# A nanobody against a BrnT family toxin

This site posed a problem of mixed chemistry: its strands and loops placed charged glutamates and polar backbone groups beside greasy phenylalanine, leucine and methionine side chains. A binder had to cover the nonpolar patches without stranding polar groups that water would otherwise satisfy. The target was a BrnT family toxin from Pseudomonadota, and the binder was a nanobody. All structures and effects on binding were computed, not measured.

Target sequence: MDNYLYNHSMRSTFTLTWDEAKRQKTINDRGIDFSDAAIVFAGPTFEFEDVRQHYGECRLICFGLLAGRMVAIGYVQRGEKRHIFSMRKANEREITRYQEQLG

Starting nanobody: QVQLVETGGGLVQAGGSLRLSCAASGRTFSRYAIAWFRQAPGTEREFVALIFGAGLAYYADSVKGRFVISRDNDKNMAYLQMNSLKSEDTAIYYCGAARGFSTNVDRAPKYVDYWGQGTQVTVSS

Backbone model:
Amino acid sequence: MDNYLYNHSMRSTFTLTWDEAKRQKTINDRGIDFSDAAIVFAGPTFEFEDVRQHYGECRLICFGLLAGRMVAIGYVQRGEKRHIFSMRKANEREITRYQEQLG
Amino acid sequence: QVQLVETGGGLVQAGGSLRLSCAASGRTFSRYAIAWFRQAPGTEREFVALIFGAGLAYYADSVKGRFVISRDNDKNMAYLQMNSLKSEDTAIYYCGAARGFSTNVDRAPKYVDYWGQGTQVTVSS
Repeated sequence: MDNYLYNHSMRSTFTLTWDEAKRQKTINDRGIDFSDAAIVFAGPTFEFEDVRQHYGECRLICFGLLAGRMVAIGYVQRGEKRHIFSMRKANEREITRYQEQLG
Repeated sequence: QVQLVETGGGLVQAGGSLRLSCAASGRTFSRYAIAWFRQAPGTEREFVALIFGAGLAYYADSVKGRFVISRDNDKNMAYLQMNSLKSEDTAIYYCGAARGFSTNVDRAPKYVDYWGQGTQVTVSS
């Protein structure tokens, strides 16, 4: 590793929000709790804006790590609130593509 | 294909302000995150600030509260308002365009798709 400066401040202060029914469904279907997004956001991530449609707001896809496993989080930043609308395991193609950025 | 040109650099007294501009060519500007990096002699490029197409922004700790990044997608412009400047802000400032951004800032310059040529900012005491 060379002489790069570390900058941990890219993590902004925010609170998490979600649709509670969707959180419960995701727990039941995938074993993943939206509340664990806080752990993922506290670690190394790769984020990009989802531009596949015009959503009327900035939708982001965040790849990061939860318990050593790569996950993908869909969220919208609304002021100091980060609204989670999706959280899932990364598939093999995504792991291959993004693992270098995370580690 | 995106070309980026920075303007607005110069000499300024400590405590002063400067506004940098990043002009982009290309049809897909709003699909790119725009980031500012800086480099002082003998150092690596350092992340300063980033703004996604829809306007969500992130800042390095060293500039948070003093710098404001913004963009105007209709004009293909991004801006860095730099206030309360310090001598340690002296550097060449580069704008870059990227599809995504790593929060591991050691890797962030590697994933910038297009770089501008840079503009010198010199803060005198």

Numbering ran sequentially along each chain, without an antibody scheme. Each mutant was made from, and compared with, the best design so far, called the working design. Residues belong to the nanobody unless assigned to the target.

## CDR2 and CDR3 across the site

D106S, in CDR3, was predicted to be tolerated. Neither Asp106 nor serine held a steady target contact, and a new hydrogen bond from Arg107 to the backbone of target Glu100 brought no evident benefit. The starting sequence remained the working design.

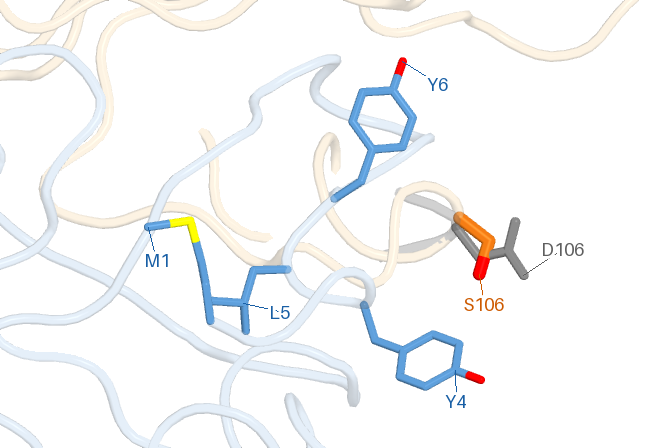
D106S near target Tyr4, Leu5 and Tyr6, with the old side chain gray, the new one orange and target residues blue. Only one of the repeated predictions is pictured each time, with dashes for its possible hydrogen bonds; the description keeps to bonds found in a majority of the models.

L56Q in CDR2 with Y111W in CDR3 left predicted binding about the same, and neither was kept. Leu56 had rested on target Leu60 and Gln77, whereas glutamine lay against target Cys58 and Gln77. Tryptophan exchanged Tyr111's packing on target Gln101 for target Phe46.

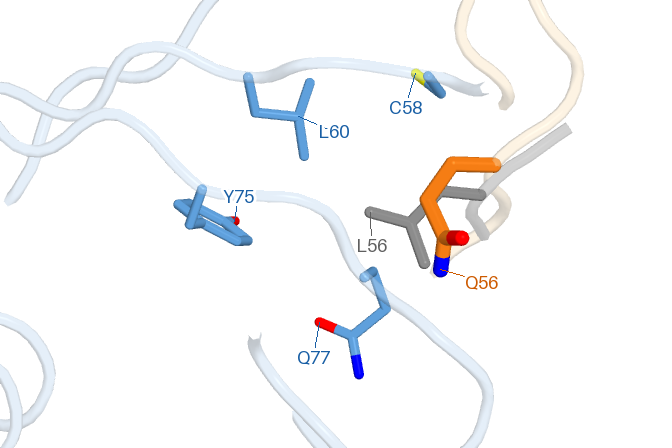
L56Q with target Cys58, Leu60, Tyr75 and Gln77.

F52R in CDR2 with D106K was predicted to be severely damaging and was discarded. Phe52 had covered target Glu47, Phe48 and Leu60, but the mutant could not be placed reliably on the toxin. Since Asp106 had no steady partner, a charge in Phe52's partly nonpolar seat was the likelier, though untested, cause.

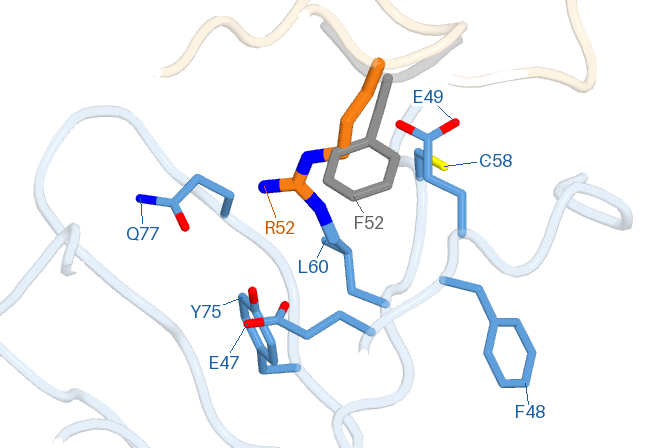
F52R with target Glu47, Phe48, Glu49 and Leu60.

The combination of S30P in CDR1 with R99N and S102P in CDR3 was predicted to be neutral and was set aside. The original residues only grazed the target, as did Asn99, and Pro30 made no lasting contact. Pro102 settled on target Phe46, while Phe101 lost target Met10.

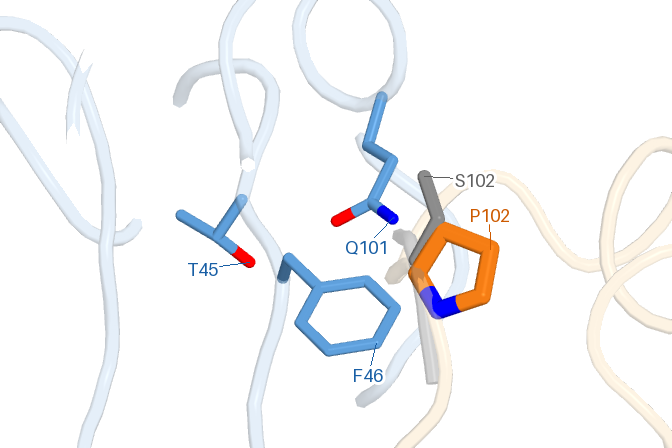
S102P with target Thr45, Phe46 and Gln101.

## CDR3 along the target strand

F101W was predicted to be tolerated but was not adopted. Tryptophan preserved Phe101's backbone hydrogen bonding with target Glu47 while giving up its packing on target Met10, and Leu56 came off target Leu60. The larger ring offered no apparent gain.

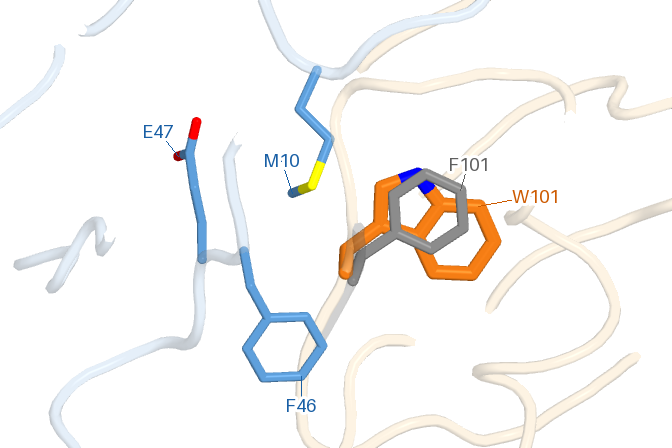
F101W with target Met10, Phe46 and Glu47.

A mutant carrying Y58P in CDR2, R99Y and S102R was predicted to bind far more weakly and was dropped. No credible binding arrangement emerged. Tyr58 had packed on target Met10 and hydrogen-bonded to target Tyr75 and Arg82, while the other positions were peripheral. Proline lacks that hydroxyl and can distort a strand, making it a plausible but unproven culprit.

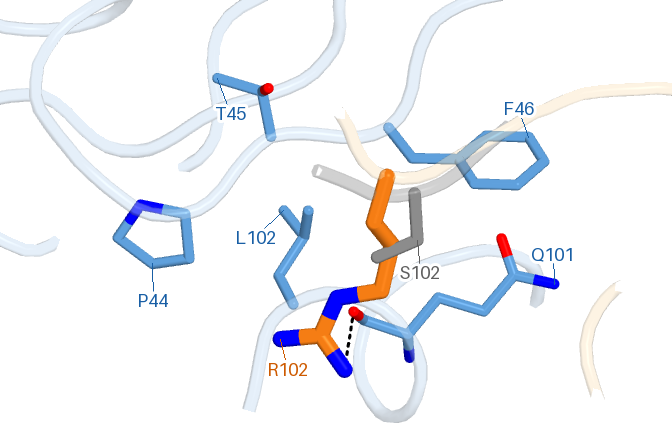
S102R with target Pro44, Thr45, Phe46 and Gln101.

With F101L, predicted binding hardly moved, and phenylalanine stayed. Leucine retained both the packing on target Met10 and the backbone pairing with target Glu47, and Arg107 again reached the backbone of target Glu100. In this background, position 101 did not seem to need a ring.

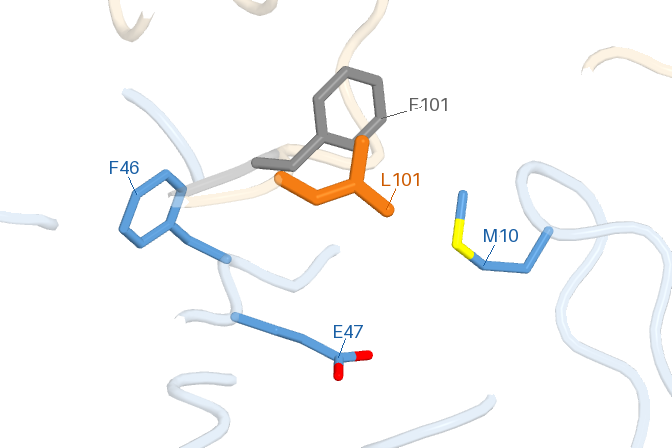
F101L with target Met10, Phe46 and Glu47.

R99K was also predicted to be tolerated and was not retained. Lysine kept the positive charge and, like arginine, merely brushed target Phe48 and Glu49. The same Arg107 bond appeared, again without evident benefit.

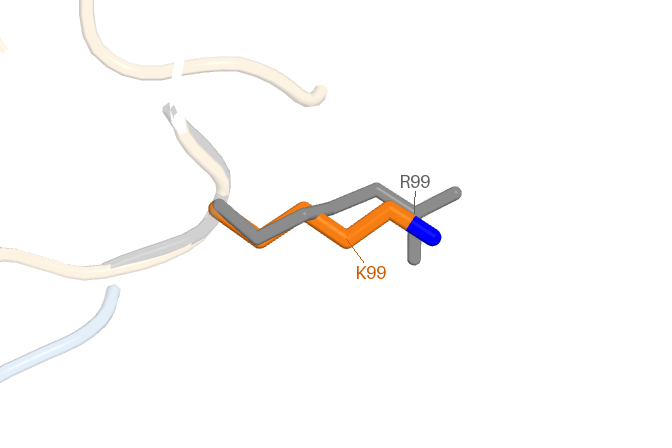
R99K, with no target residue near enough to draw.

T103N was predicted to be advantageous and became the working design. Thr103 had packed on target Met10 and bonded to both the backbone and side chain of target Thr45. Asparagine kept those bonds, added one to the backbone of target Gly43, and packed on target Pro44 and Thr45 instead of Met10. Its longer polar side chain probably suited the exposed backbone where the target's loop entered the strand.

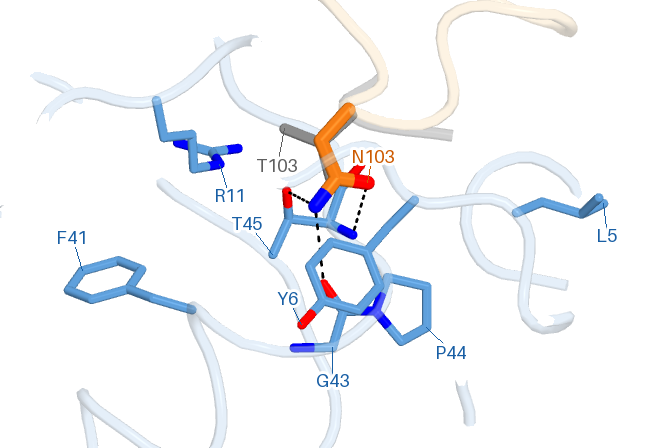
T103N with target Phe41, Gly43, Pro44 and Thr45.

G100N, N103E and N104P together were predicted to be highly damaging and were rejected. Gly100 and Asn104 had only skirted the target, while Asn103 had been closely bonded to it; the mutant had no dependable docked position. Glutamate cannot replace an amide as a hydrogen-bond donor, although the other changes could also have distorted CDR3.

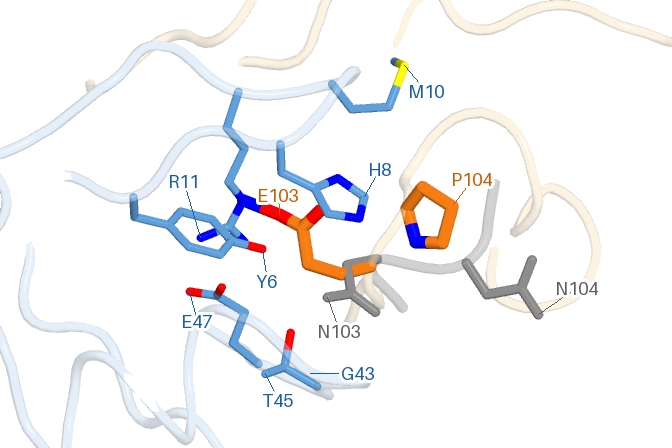
N103E and N104P with target Met10, Gly43, Thr45 and Glu47.

## The flanks of CDR3 and the neighboring loops

The R99S and P109A mutant was predicted to bind more tightly, and both changes were carried forward. Ser99 only skimmed target Phe48, and position 109 had no steady contact before or after, so direct contacts did not explain the gain. Arg107 and Tyr111 formed new hydrogen bonds to the backbone and side chain, respectively, of target Gln101, perhaps because the loop had resettled.

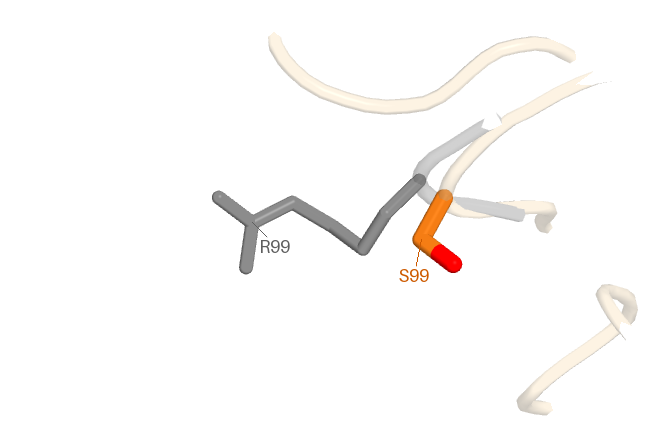
R99S, with no target residue within drawing range.

N103G with Y111N was predicted to bind more weakly and was not kept. Gly103 held target Thr45 through its backbone but lost asparagine's side-chain bonds and packing. Asn111 still bonded to target Gln101, without tyrosine's packing there or on target Phe46. Phe52 and Tyr58 also left target Glu47, and new packing of Leu50 on target Met10 evidently did not compensate.

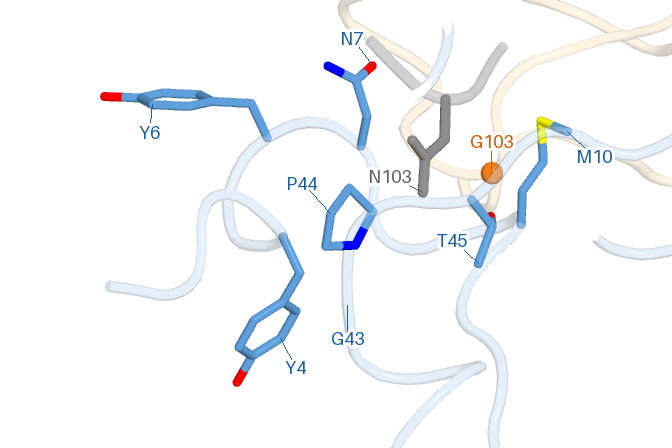
N103G with target Asn7, Gly43, Pro44 and Thr45.

G53S in CDR2, combined with G100R and D106G, was predicted to be damaging and was discarded. Ser53 added a side-chain bond to glycine's backbone bond with target Glu49, and Arg100 pressed on target Phe46 and Phe48, which glycine had only grazed. Gly106 lost a faint contact with target Asn3. Meanwhile Phe52 slipped off target Glu47 and Phe48, and Tyr58 off that glutamate, suggesting that added bulk had disturbed the fit.

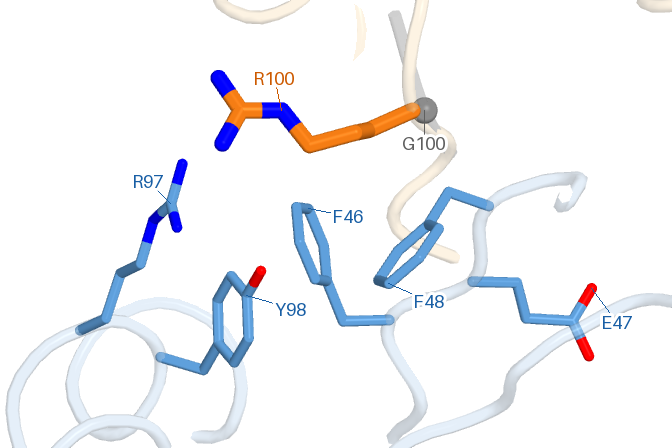
G100R with target Phe46, Glu47 and Phe48.

## The nonpolar patches and the strand between them

F52L, S99R and A108V were jointly predicted to be advantageous and entered the working design. Leu52 kept only target Leu60 from phenylalanine's broader footprint, and the restored Arg99 remained marginal. Val108 reached target Met10, where alanine had made no steady contact. Phe101 gained packing on target Glu47 and Leu60, Leu56 moved from target Leu60 to Cys58, and Tyr58 released target Glu47. Better-fitting nonpolar surfaces may have been responsible, but no single change could be credited.

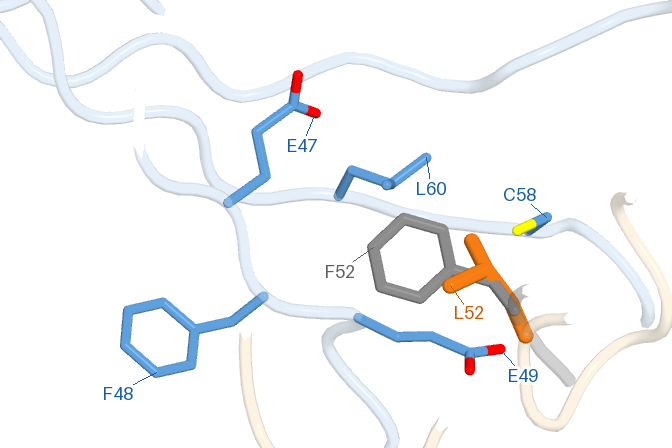
F52L with target Glu47, Phe48, Cys58 and Leu60.

For N103G with V108L, the prediction was much weaker binding, and both were rejected. Glycine made backbone bonds to target Ser9 and Thr45 but gave up asparagine's hold on target Gly43 and Pro44. Leu108, though larger than valine, scarcely met target Met10. New contacts from Leu52, Ser102 and Arg107 apparently could not offset these losses.

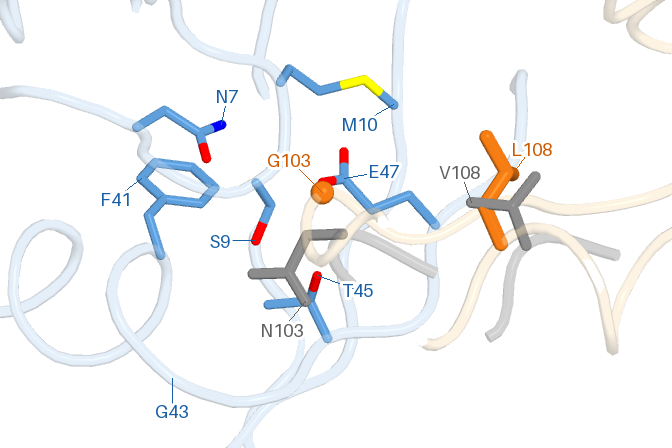
N103G and V108L with target Ser9, Met10, Gly43 and Thr45.

G53Y, L56K and G100P were predicted to be strongly damaging as a set and were dropped. Tyr53 kept the backbone bond to target Glu49 and added packing on target Val51, while Pro100 packed on target Phe46 and Phe48. However, Lys56 lost leucine's packing on target Cys58 and Gln77, Leu52 left target Leu60, and Asn103 lost its backbone pairing with target Thr45. Filling the glycine positions may have pried the loops away.

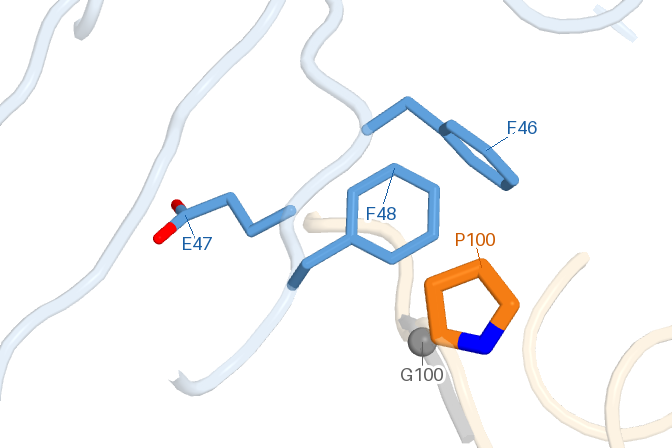
G100P with target Phe46, Glu47 and Phe48.

The mutant with G100V, N103F and Y111Q was predicted to bind far more weakly and was set aside. The nanobody shifted on the target. Phe103 lay on target Glu47 with none of asparagine's hydrogen bonds, and Gln111 lost tyrosine's packing on target Phe46 and Gln101. Val100 packed on target Phe46 and Ser102 bonded to the backbone of target Thr45, seemingly poor substitutes.

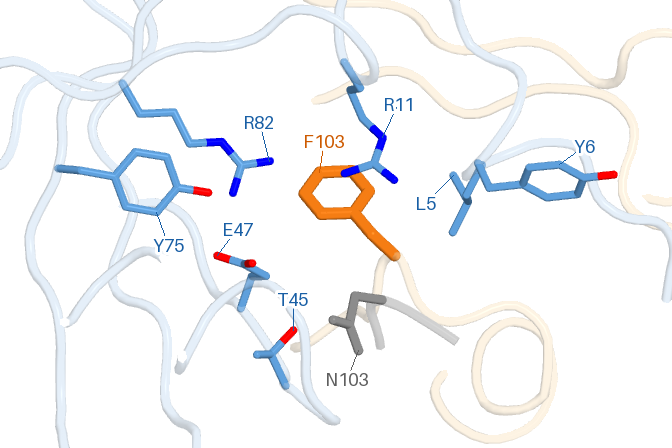
N103F with target Tyr6, Thr45, Glu47 and Tyr75.

F101L with Y111I was predicted to be very damaging and was not adopted. Leu101 kept its backbone pairing and packing with target Glu47 but traded target Leu60 for Tyr6, and Ile111 only grazed tyrosine's former partners. As the nanobody moved, framework Phe47 and Val108 lost target Met10, and Arg31 lost target Val51. F101L alone had been tolerated earlier, which cast suspicion on Y111I, although Phe101 might have mattered more once Phe52 became leucine.

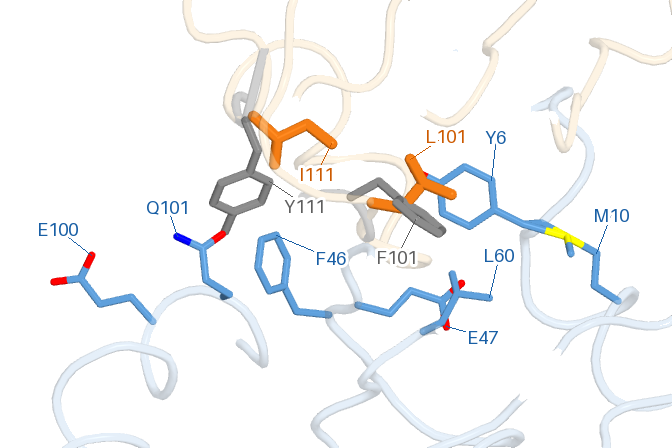
F101L and Y111I with target Tyr6, Phe46, Glu47, Leu60 and Gln101.

## The whole interface

The best design overall carried F52L, T103N, A108V and P109A, with position 99 back at arginine. It was predicted to bind far more tightly than the start, through a confidently modelled interface.

Final nanobody: QVQLVETGGGLVQAGGSLRLSCAASGRTFSRYAIAWFRQAPGTEREFVALILGAGLAYYADSVKGRFVISRDNDKNMAYLQMNSLKSEDTAIYYCGAARGFSNNVDRVAKYVDYWGQGTQVTVSS

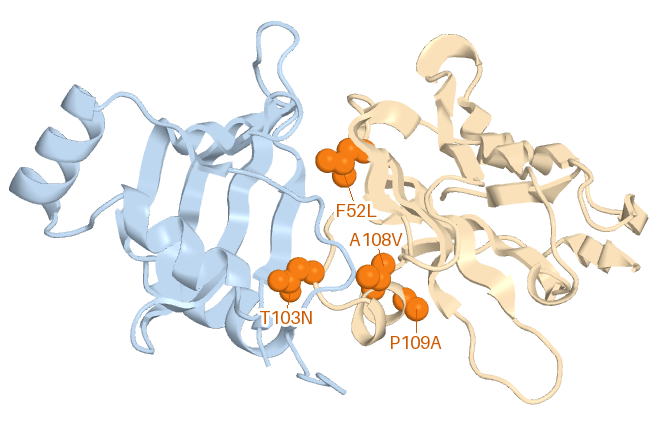
The final complex, with the target pale blue, the nanobody pale orange and side chains differing from the start as orange spheres.

The predictions favored a binder that met the target's strand with backbone hydrogen bonds: Asn103 to target Thr45, Phe101 to target Glu47, and Gly53 and Ala54 to target Glu49. The clearest side-chain preference was for asparagine at 103, whose amide also reached the backbone of target Gly43.

Around this polar core they favored fitted hydrophobic packing, with Phe47, Leu50, Tyr58 and Val108 on target Met10, Leu52 and Phe101 on target Leu60, and Leu56 on target Cys58 and Gln77. An aromatic residue at 111 suited target Phe46 and Gln101, while positions 99 and 106 accepted some variation.

Changes to avoid, judged only from combined mutants, were replacing Gly53 or Gly100, placing positive charge at 52 or 56 or proline at 58, removing the ring at 111, and putting glycine, glutamate or phenylalanine at 103.